Mutations in a nanobody directed at a bacterial MOSC domain-containing protein

Target, a bacterial MOSC domain-containing protein or one domain of it: MAKMAFNMVFTKHPNGTYEPSRKVKLGKELSGPGKYFSHSNYFGPINIADLSGCEIEAVEEGDTLVIKEFS

Starting nanobody (VHH): QVQLVESGGGLVQAGGSLRLSCAASGRTLSTYSMGWFRQAPGKEREIVGAIFLRGGATYYADSVRGRVTISRDYAQNTVYLQMNSLKPEDTAVYYCAASESRRIEIDARPSYFDYWGQGTQVTVSS

Folding the sequences together gives this model.
Amino acid sequence: MAKMAFNMVFTKHPNGTYEPSRKVKLGKELSGPGKYFSHSNYFGPINIADLSGCEIEAVEEGDTLVIKEFS
Amino acid sequence: QVQLVESGGGLVQAGGSLRLSCAASGRTLSTYSMGWFRQAPGKEREIVGAIFLRGGATYYADSVRGRVTISRDYAQNTVYLQMNSLKPEDTAVYYCAASESRRIEIDARPSYFDYWGQGTQVTVSS
Repeated sequence: MAKMAFNMVFTKHPNGTYEPSRKVKLGKELSGPGKYFSHSNYFGPINIADLSGCEIEAVEEGDTLVIKEFS
Repeated sequence: QVQLVESGGGLVQAGGSLRLSCAASGRTLSTYSMGWFRQAPGKEREIVGAIFLRGGATYYADSVRGRVTISRDYAQNTVYLQMNSLKPEDTAVYYCAASESRRIEIDARPSYFDYWGQGTQVTVSS
């Protein structure tokens, strides 16, 4: 399991949205570049826009970063 | 030490709504992440949803997402679980839980919560 900054996984755009920088999985949900999250647009079970100051714990599964925890 | 007391459970028909309350005492809610769990007979206790210390971020289990809302009232030191469109499968004892942890685990398990209420029964009839 690897620990990384939120900003290494999600890019914040000027309009206040967050885009994955690579293929990611959170719970059962897959996402990746070209998808945008906000306070009104959840990534699966979690509103990740509220977590921009956190660290992410994740594991690599193939080309996908599987997110396990925010801290 | 925080003490948690759930209330608002009862019998409700399918499609109905119910609001559970979790009154906290001993400590202010602002120092805890708060979770709601449920346990049906013969099943493991499972998360329903949580509201975390960090930014008030919320988590809802897939089985209830879109049907439940967690909220806090700091003046009354109380956390609520609003449940809508109830199904017989929602029948369970519902527990309020508190954690001092700043972690947000995607598979939030009961072991991450330190303080628990006694539970309130929700029964959804068809």

The site comprises target strand residues L26, E29 and I67 to S71, helical residues D50 and L51, and loop residues including Y42, G44 to N47 and C54. Numbering is sequential along each chain and follows no antibody scheme. All structures are computed, and each outcome reflects a prediction about the interface rather than a measured affinity.

In the starting model, the nanobody's CDR3 runs along the target strand, with backbone hydrogen bonds from I104 to target F70 and from I106 to target K68. CDR2 covers target Y42, P45, I46, L51 and C54. From the framework, Y60 and R65 hydrogen-bond to the backbone of target P45 and G44, respectively, and D62 forms a salt bridge with target K28. Each step mutates the nanobody and is compared with the template, the best design up to that point.

Step 1, I104N in CDR3, is predicted to be damaging. I104 rests against target L51 while its backbone bonds to target F70, and the asparagine variant cannot be placed reliably on the target. Asparagine retains the same backbone groups, so the likely cause is a polar amide in a hydrophobic setting.

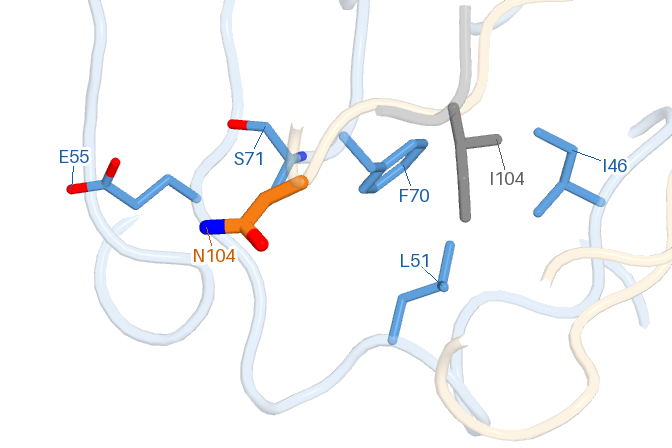
I104N is overlaid on the template's pose near target I46, L51 and F70, with the old side chain gray, the new one orange and target residues blue. Only one of the repeated predictions is pictured each time, with dashes for its possible hydrogen bonds; some don't hold up in repeat predictions, and the text doesn't count them.

Step 2, T31L in CDR1, gives a large predicted gain. Neither threonine nor leucine touches the target consistently. Elsewhere, nanobody F52 now meets target I46 and nanobody Y60 meets target Y42, while the salt bridge from D62 to target K28 disappears. The effect may be indirect, perhaps through the arrangement of the loops, but the contacts do not establish how. T31L is carried into the template.

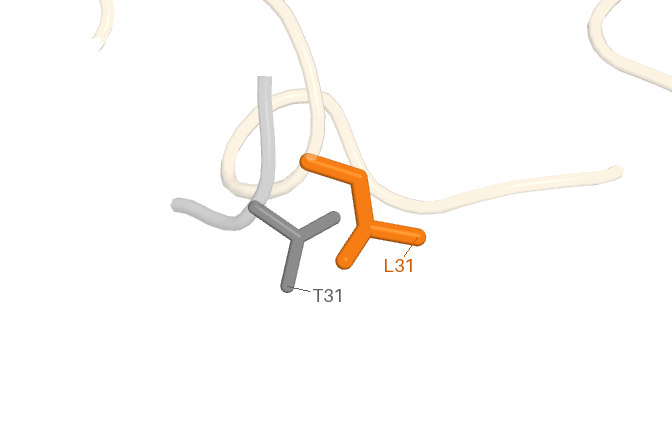
T31L is shown with no target residue close enough to be drawn.

At step 3, R103Q in CDR3 is predicted to diminish binding sharply. R103 lies against target E69 and S71 and forms a salt bridge with E69. With glutamine, the model no longer settles on a binding position. Glutamine is polar but shorter and uncharged, which suggests that the ion pair helps anchor this loop.

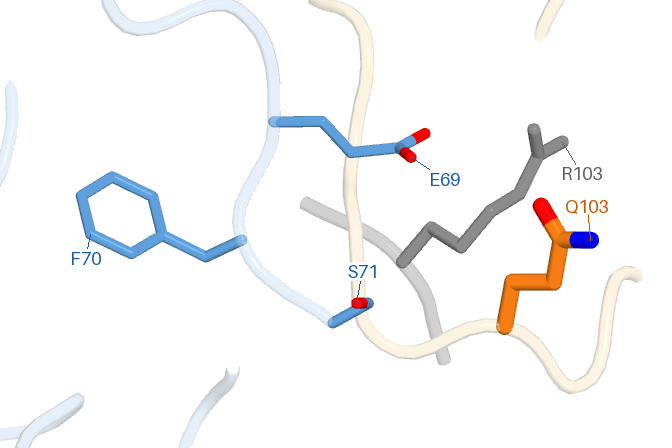
R103Q is overlaid on the template's pose beside target E69, F70 and S71.

Step 4 combines T58M+Y59M in CDR2, and the predicted effect is strongly negative. In the template, T58 hydrogen-bonds to target Y42, and Y59 covers target P45 and I46. The double mutant's placement is uncertain. It gives up both a hydrogen-bonding hydroxyl and a flat ring for flexible nonpolar chains, and this step cannot separate the two costs.

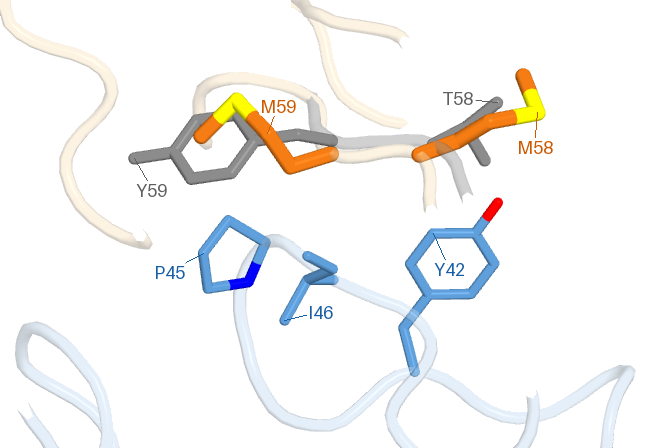
T58M+Y59M is overlaid on the template's pose next to target Y42, P45 and I46.

With R103K+I106L in step 5, computed binding goes down steeply. The template pairs R103 with target E69 and sets I106 among target L26, I67, K68 and F70, but the variant yields no dependable model of the complex. Both mutations are conservative: lysine keeps the charge without the broad guanidinium group, and leucine moves the branch point of the side chain. Either change in shape could be responsible.

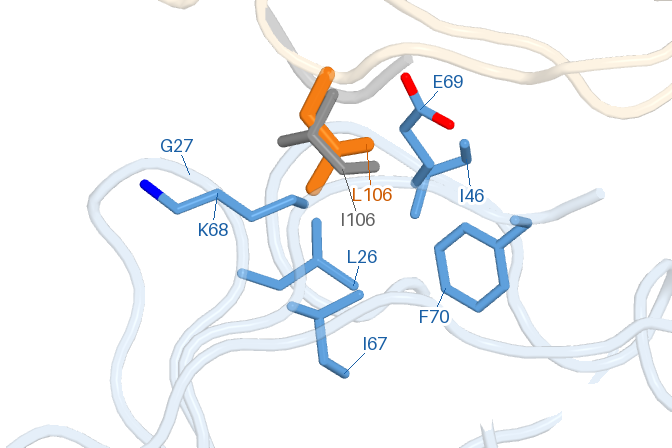
I106L is shown among target L26, I67, K68 and F70.

Step 6, Y32F in CDR1, produces a predicted loss. The mutation removes only a hydroxyl group, and neither ring has a persistent contact with the target. The hydroxyl may serve the nanobody's own structure, but the interface offers no explanation.

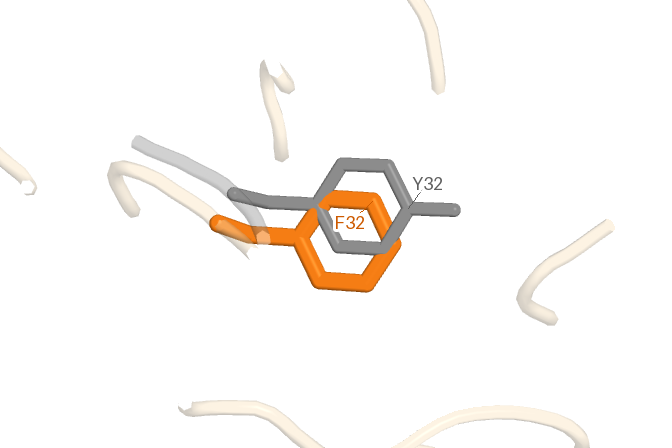
Y32F is shown with no target residue within drawing range.

In step 7, R54Y in CDR2 is predicted to be highly damaging. Nanobody R54 lies against target C54 in the template, whereas the tyrosine variant has no well-defined binding position. A rigid, neutral ring may be a poor substitute for a flexible cation in a region that includes the acidic target D50, although no salt bridge to it is seen.

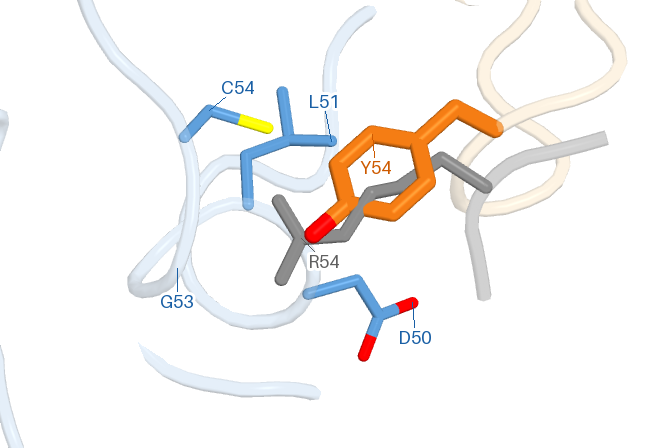
R54Y is shown near target D50, L51, G53 and C54.

Step 8, R54L+Y59P, brings a large predicted loss. The template's contacts from R54 to target C54 and from Y59 to target P45 and I46 give way to an unresolved interface. Leucine removes the charge at 54, while proline removes the ring at 59 and constrains the backbone. Both are plausible liabilities, and neither is isolated here.

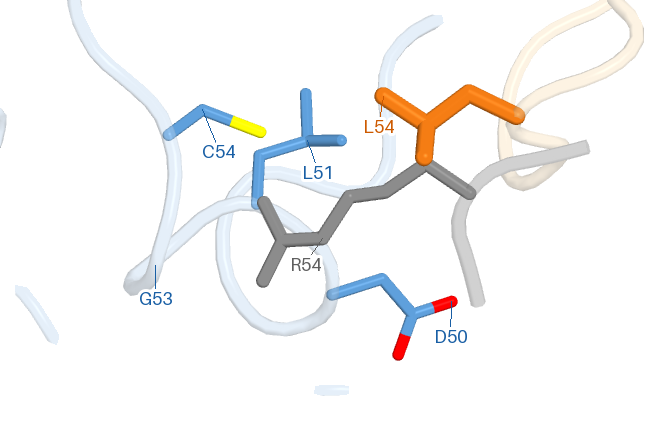
R54L is shown beside target D50, L51, G53 and C54.

Step 9 tests Y59M alone, and computed binding goes down. Methionine still reaches target P45 and I46, so the partners are unchanged. A flat aromatic ring probably covers this proline and isoleucine better than a thin, flexible chain does. The loss is smaller than in step 4, which suggests that T58M adds to the damage in that pair.

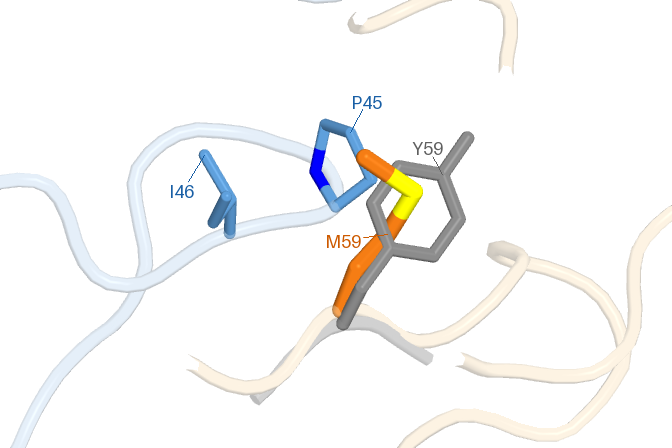
Y59M is shown against target P45 and I46.

For R103S+I106M in step 10, the predicted effect is strongly negative. Serine is too short and lacks the charge to replace the salt bridge from R103 to target E69. Methionine substitutes an unbranched chain for the isoleucine seated by target L26 and F70. The variant cannot be docked with any certainty. Losing R103 could be sufficient, given step 3, so the effect of I106M remains unknown.

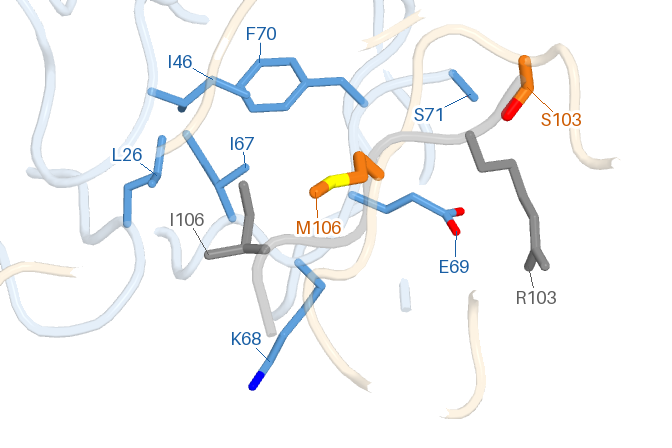
R103S+I106M is overlaid on the template's pose near target L26 and I67 to S71.

Step 11, A57R+R103S, is predicted to diminish binding greatly. In the template, the methyl group of CDR2 residue A57 touches target L51 and R103 pairs with target E69. The variant's position on the target is indeterminate. Arginine may be too bulky and polar at 57, but the salt bridge is again removed at the same time, so the loss cannot be assigned to one mutation.

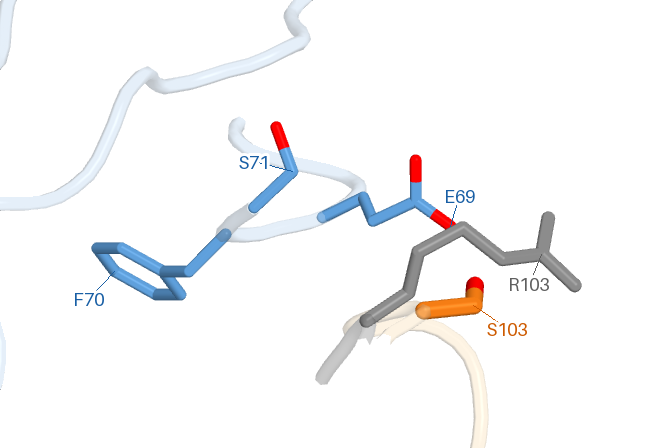
R103S is overlaid on the template's pose by target E69, F70 and S71.

At step 12, E105W in CDR3 causes a large predicted loss. Nanobody E105 sits against target E69, placing like charges close together. Tryptophan removes that repulsion and still touches E69. However, nanobody F52 and Y59 both lose contact with target I46, while I104 gains contact with target F70. The bulky indole may shift the nanobody at the expense of CDR2, outweighing any electrostatic relief.

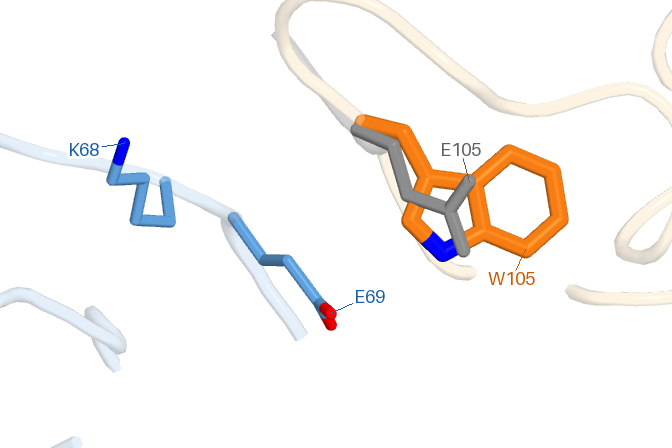
E105W is shown next to target K68 and E69.

Step 13 introduces R54V, and computed binding falls a long way. Arginine reaches target C54 in the template, but the short, branched valine leaves the complex poorly defined. Aromatic and aliphatic replacements have now both fared badly as single mutations. This points to a preference for arginine's length or charge, though the contacts do not show which.

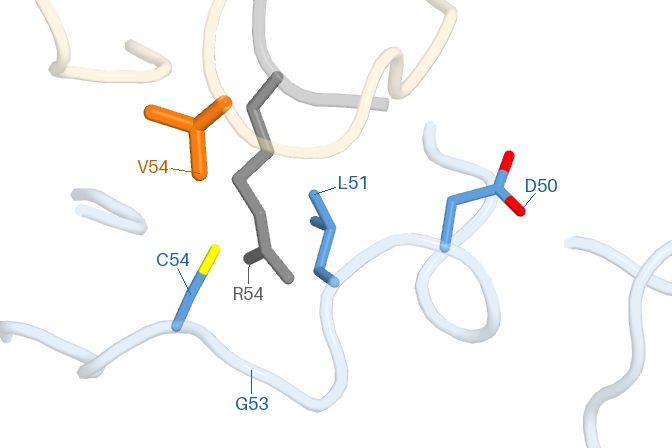
R54V is shown near target D50, L51, G53 and C54.

Step 14, I104Y, is predicted to be severely damaging. The isoleucine touches target L51 and bonds through its backbone to target F70, and no reliable arrangement emerges with tyrosine. The ring may be too large for this space. Together with I104N, the result suggests that position 104 suits a nonpolar side chain of moderate size.

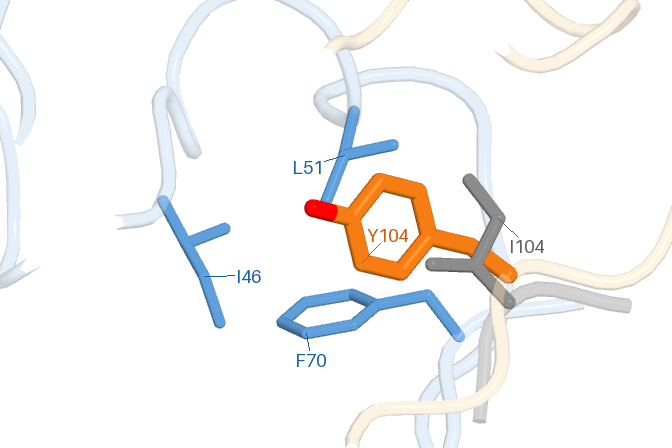
I104Y is shown among target I46, L51 and F70.

The predicted effect of A57S in step 15 is strongly negative. Adding a hydroxyl to the methyl group that touches target L51 is enough to make the nanobody's placement doubtful. A polar group pressed against leucine may shed water without finding a hydrogen-bond partner, so a small nonpolar residue appears to fit best.

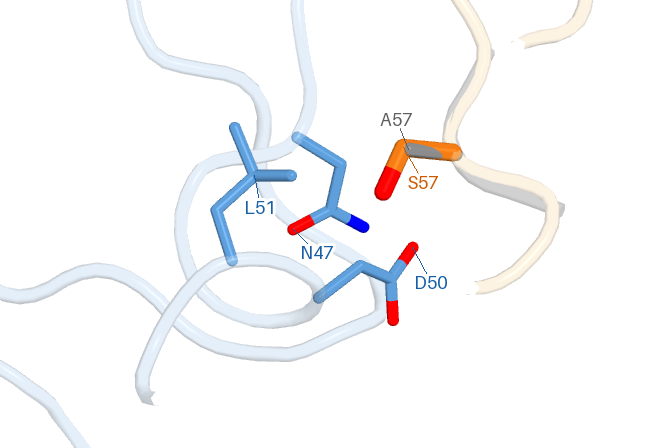
A57S is overlaid on the template's pose near target N47, D50 and L51.

Step 16, G55V+T58R in CDR2, is predicted to be advantageous. G55 has no regular target contact, and valine only grazes target D50 and L51. Arginine trades the hydrogen bond from T58 to target Y42 for glancing contacts with target Y42, P45, I46 and N47. Nanobody I104 exchanges target L51 for F70, and nanobody R54 leaves target C54.

These light contacts do not clearly explain the gain, and neither mutation can be credited alone. They do indicate that the T58 hydrogen bond and the R54 contact are dispensable in this setting, so the earlier losses at 54 probably have another cause. Both mutations join T31L in the template.

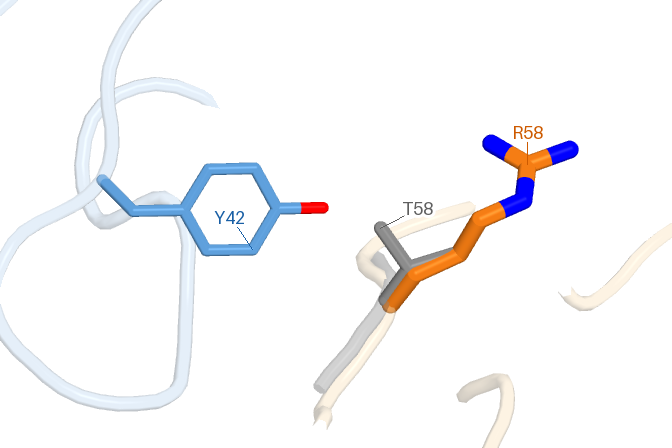
T58R is shown beside target Y42.

In step 17, E105D is predicted to be tolerated, with essentially no change in computed binding. Aspartate is shorter than glutamate but still holds a negative charge close to target E69, so the repulsion presumably persists. The template keeps E105.

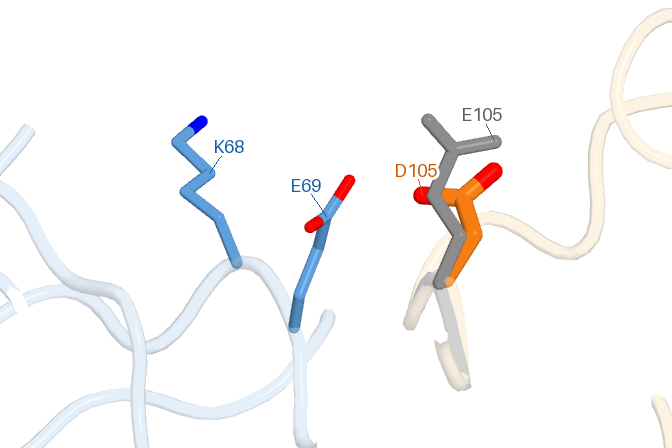
E105D is shown next to target K68 and E69.

Step 18, E105R, is predicted to boost binding. Arginine lies against target E69 and forms a salt bridge where glutamate presented a like charge, so nanobody R103 and R105 now both engage this carboxylate. Since aspartate changes little and tryptophan is damaging, the benefit probably comes from an opposite charge on a flexible side chain. E105R is retained.

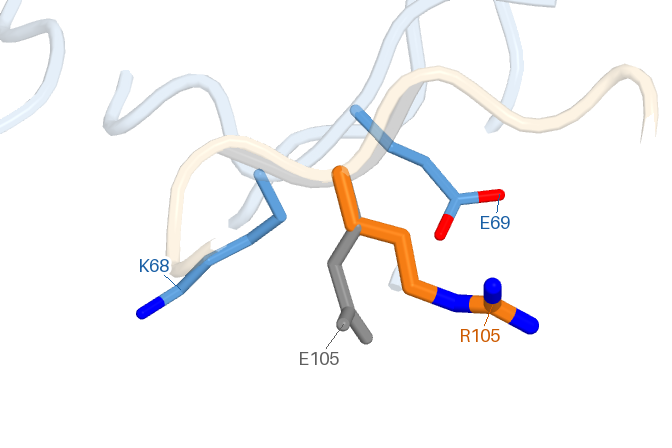
E105R is shown with target K68 and E69.

The best design overall carries T31L+G55V+T58R+E105R. Its predicted binding is far better than that of the starting nanobody, and its interface is modelled with confidence.

Final nanobody: QVQLVESGGGLVQAGGSLRLSCAASGRTLSLYSMGWFRQAPGKEREIVGAIFLRVGARYYADSVRGRVTISRDYAQNTVYLQMNSLKPEDTAVYYCAASESRRIRIDARPSYFDYWGQGTQVTVSS

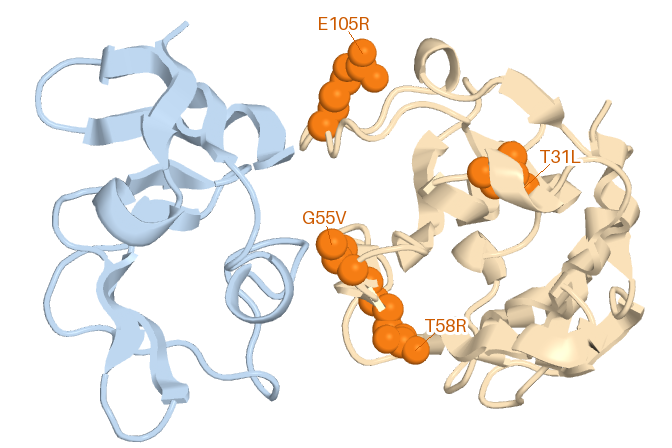
The whole final complex is shown with the target pale blue, the nanobody pale orange and the side chains that differ from the start as orange spheres.

Against this target, the predictions favor a CDR3 that pairs its backbone with target K68 and F70 and presents arginines at 103 and 105 to target E69. Nanobody I104 supplies a medium-sized hydrophobic side chain against target F70. Nanobody I106 contacts target L26, K68 and F70, though it is never mutated alone. Over the neighboring patch, the models favor aromatic rings, with F52 on target I46 and Y59 on target P45 and I46, and a small nonpolar A57 against target I46 and L51. Framework residues Y60 and R65 complete the interface through hydrogen bonds to the target backbone at P45 and G44. The predictions also favor L31, Y32, R54 and the V55 and R58 pair, for reasons their contacts leave open.

The changes to avoid, by the same predictions, are loss of arginine at 103, a polar or bulky residue at 104, tryptophan at 105, added polarity at 57, loss of the ring at 59 and hydrophobic replacements at 54. An acidic residue at 105 forgoes the predicted benefit of pairing with target E69.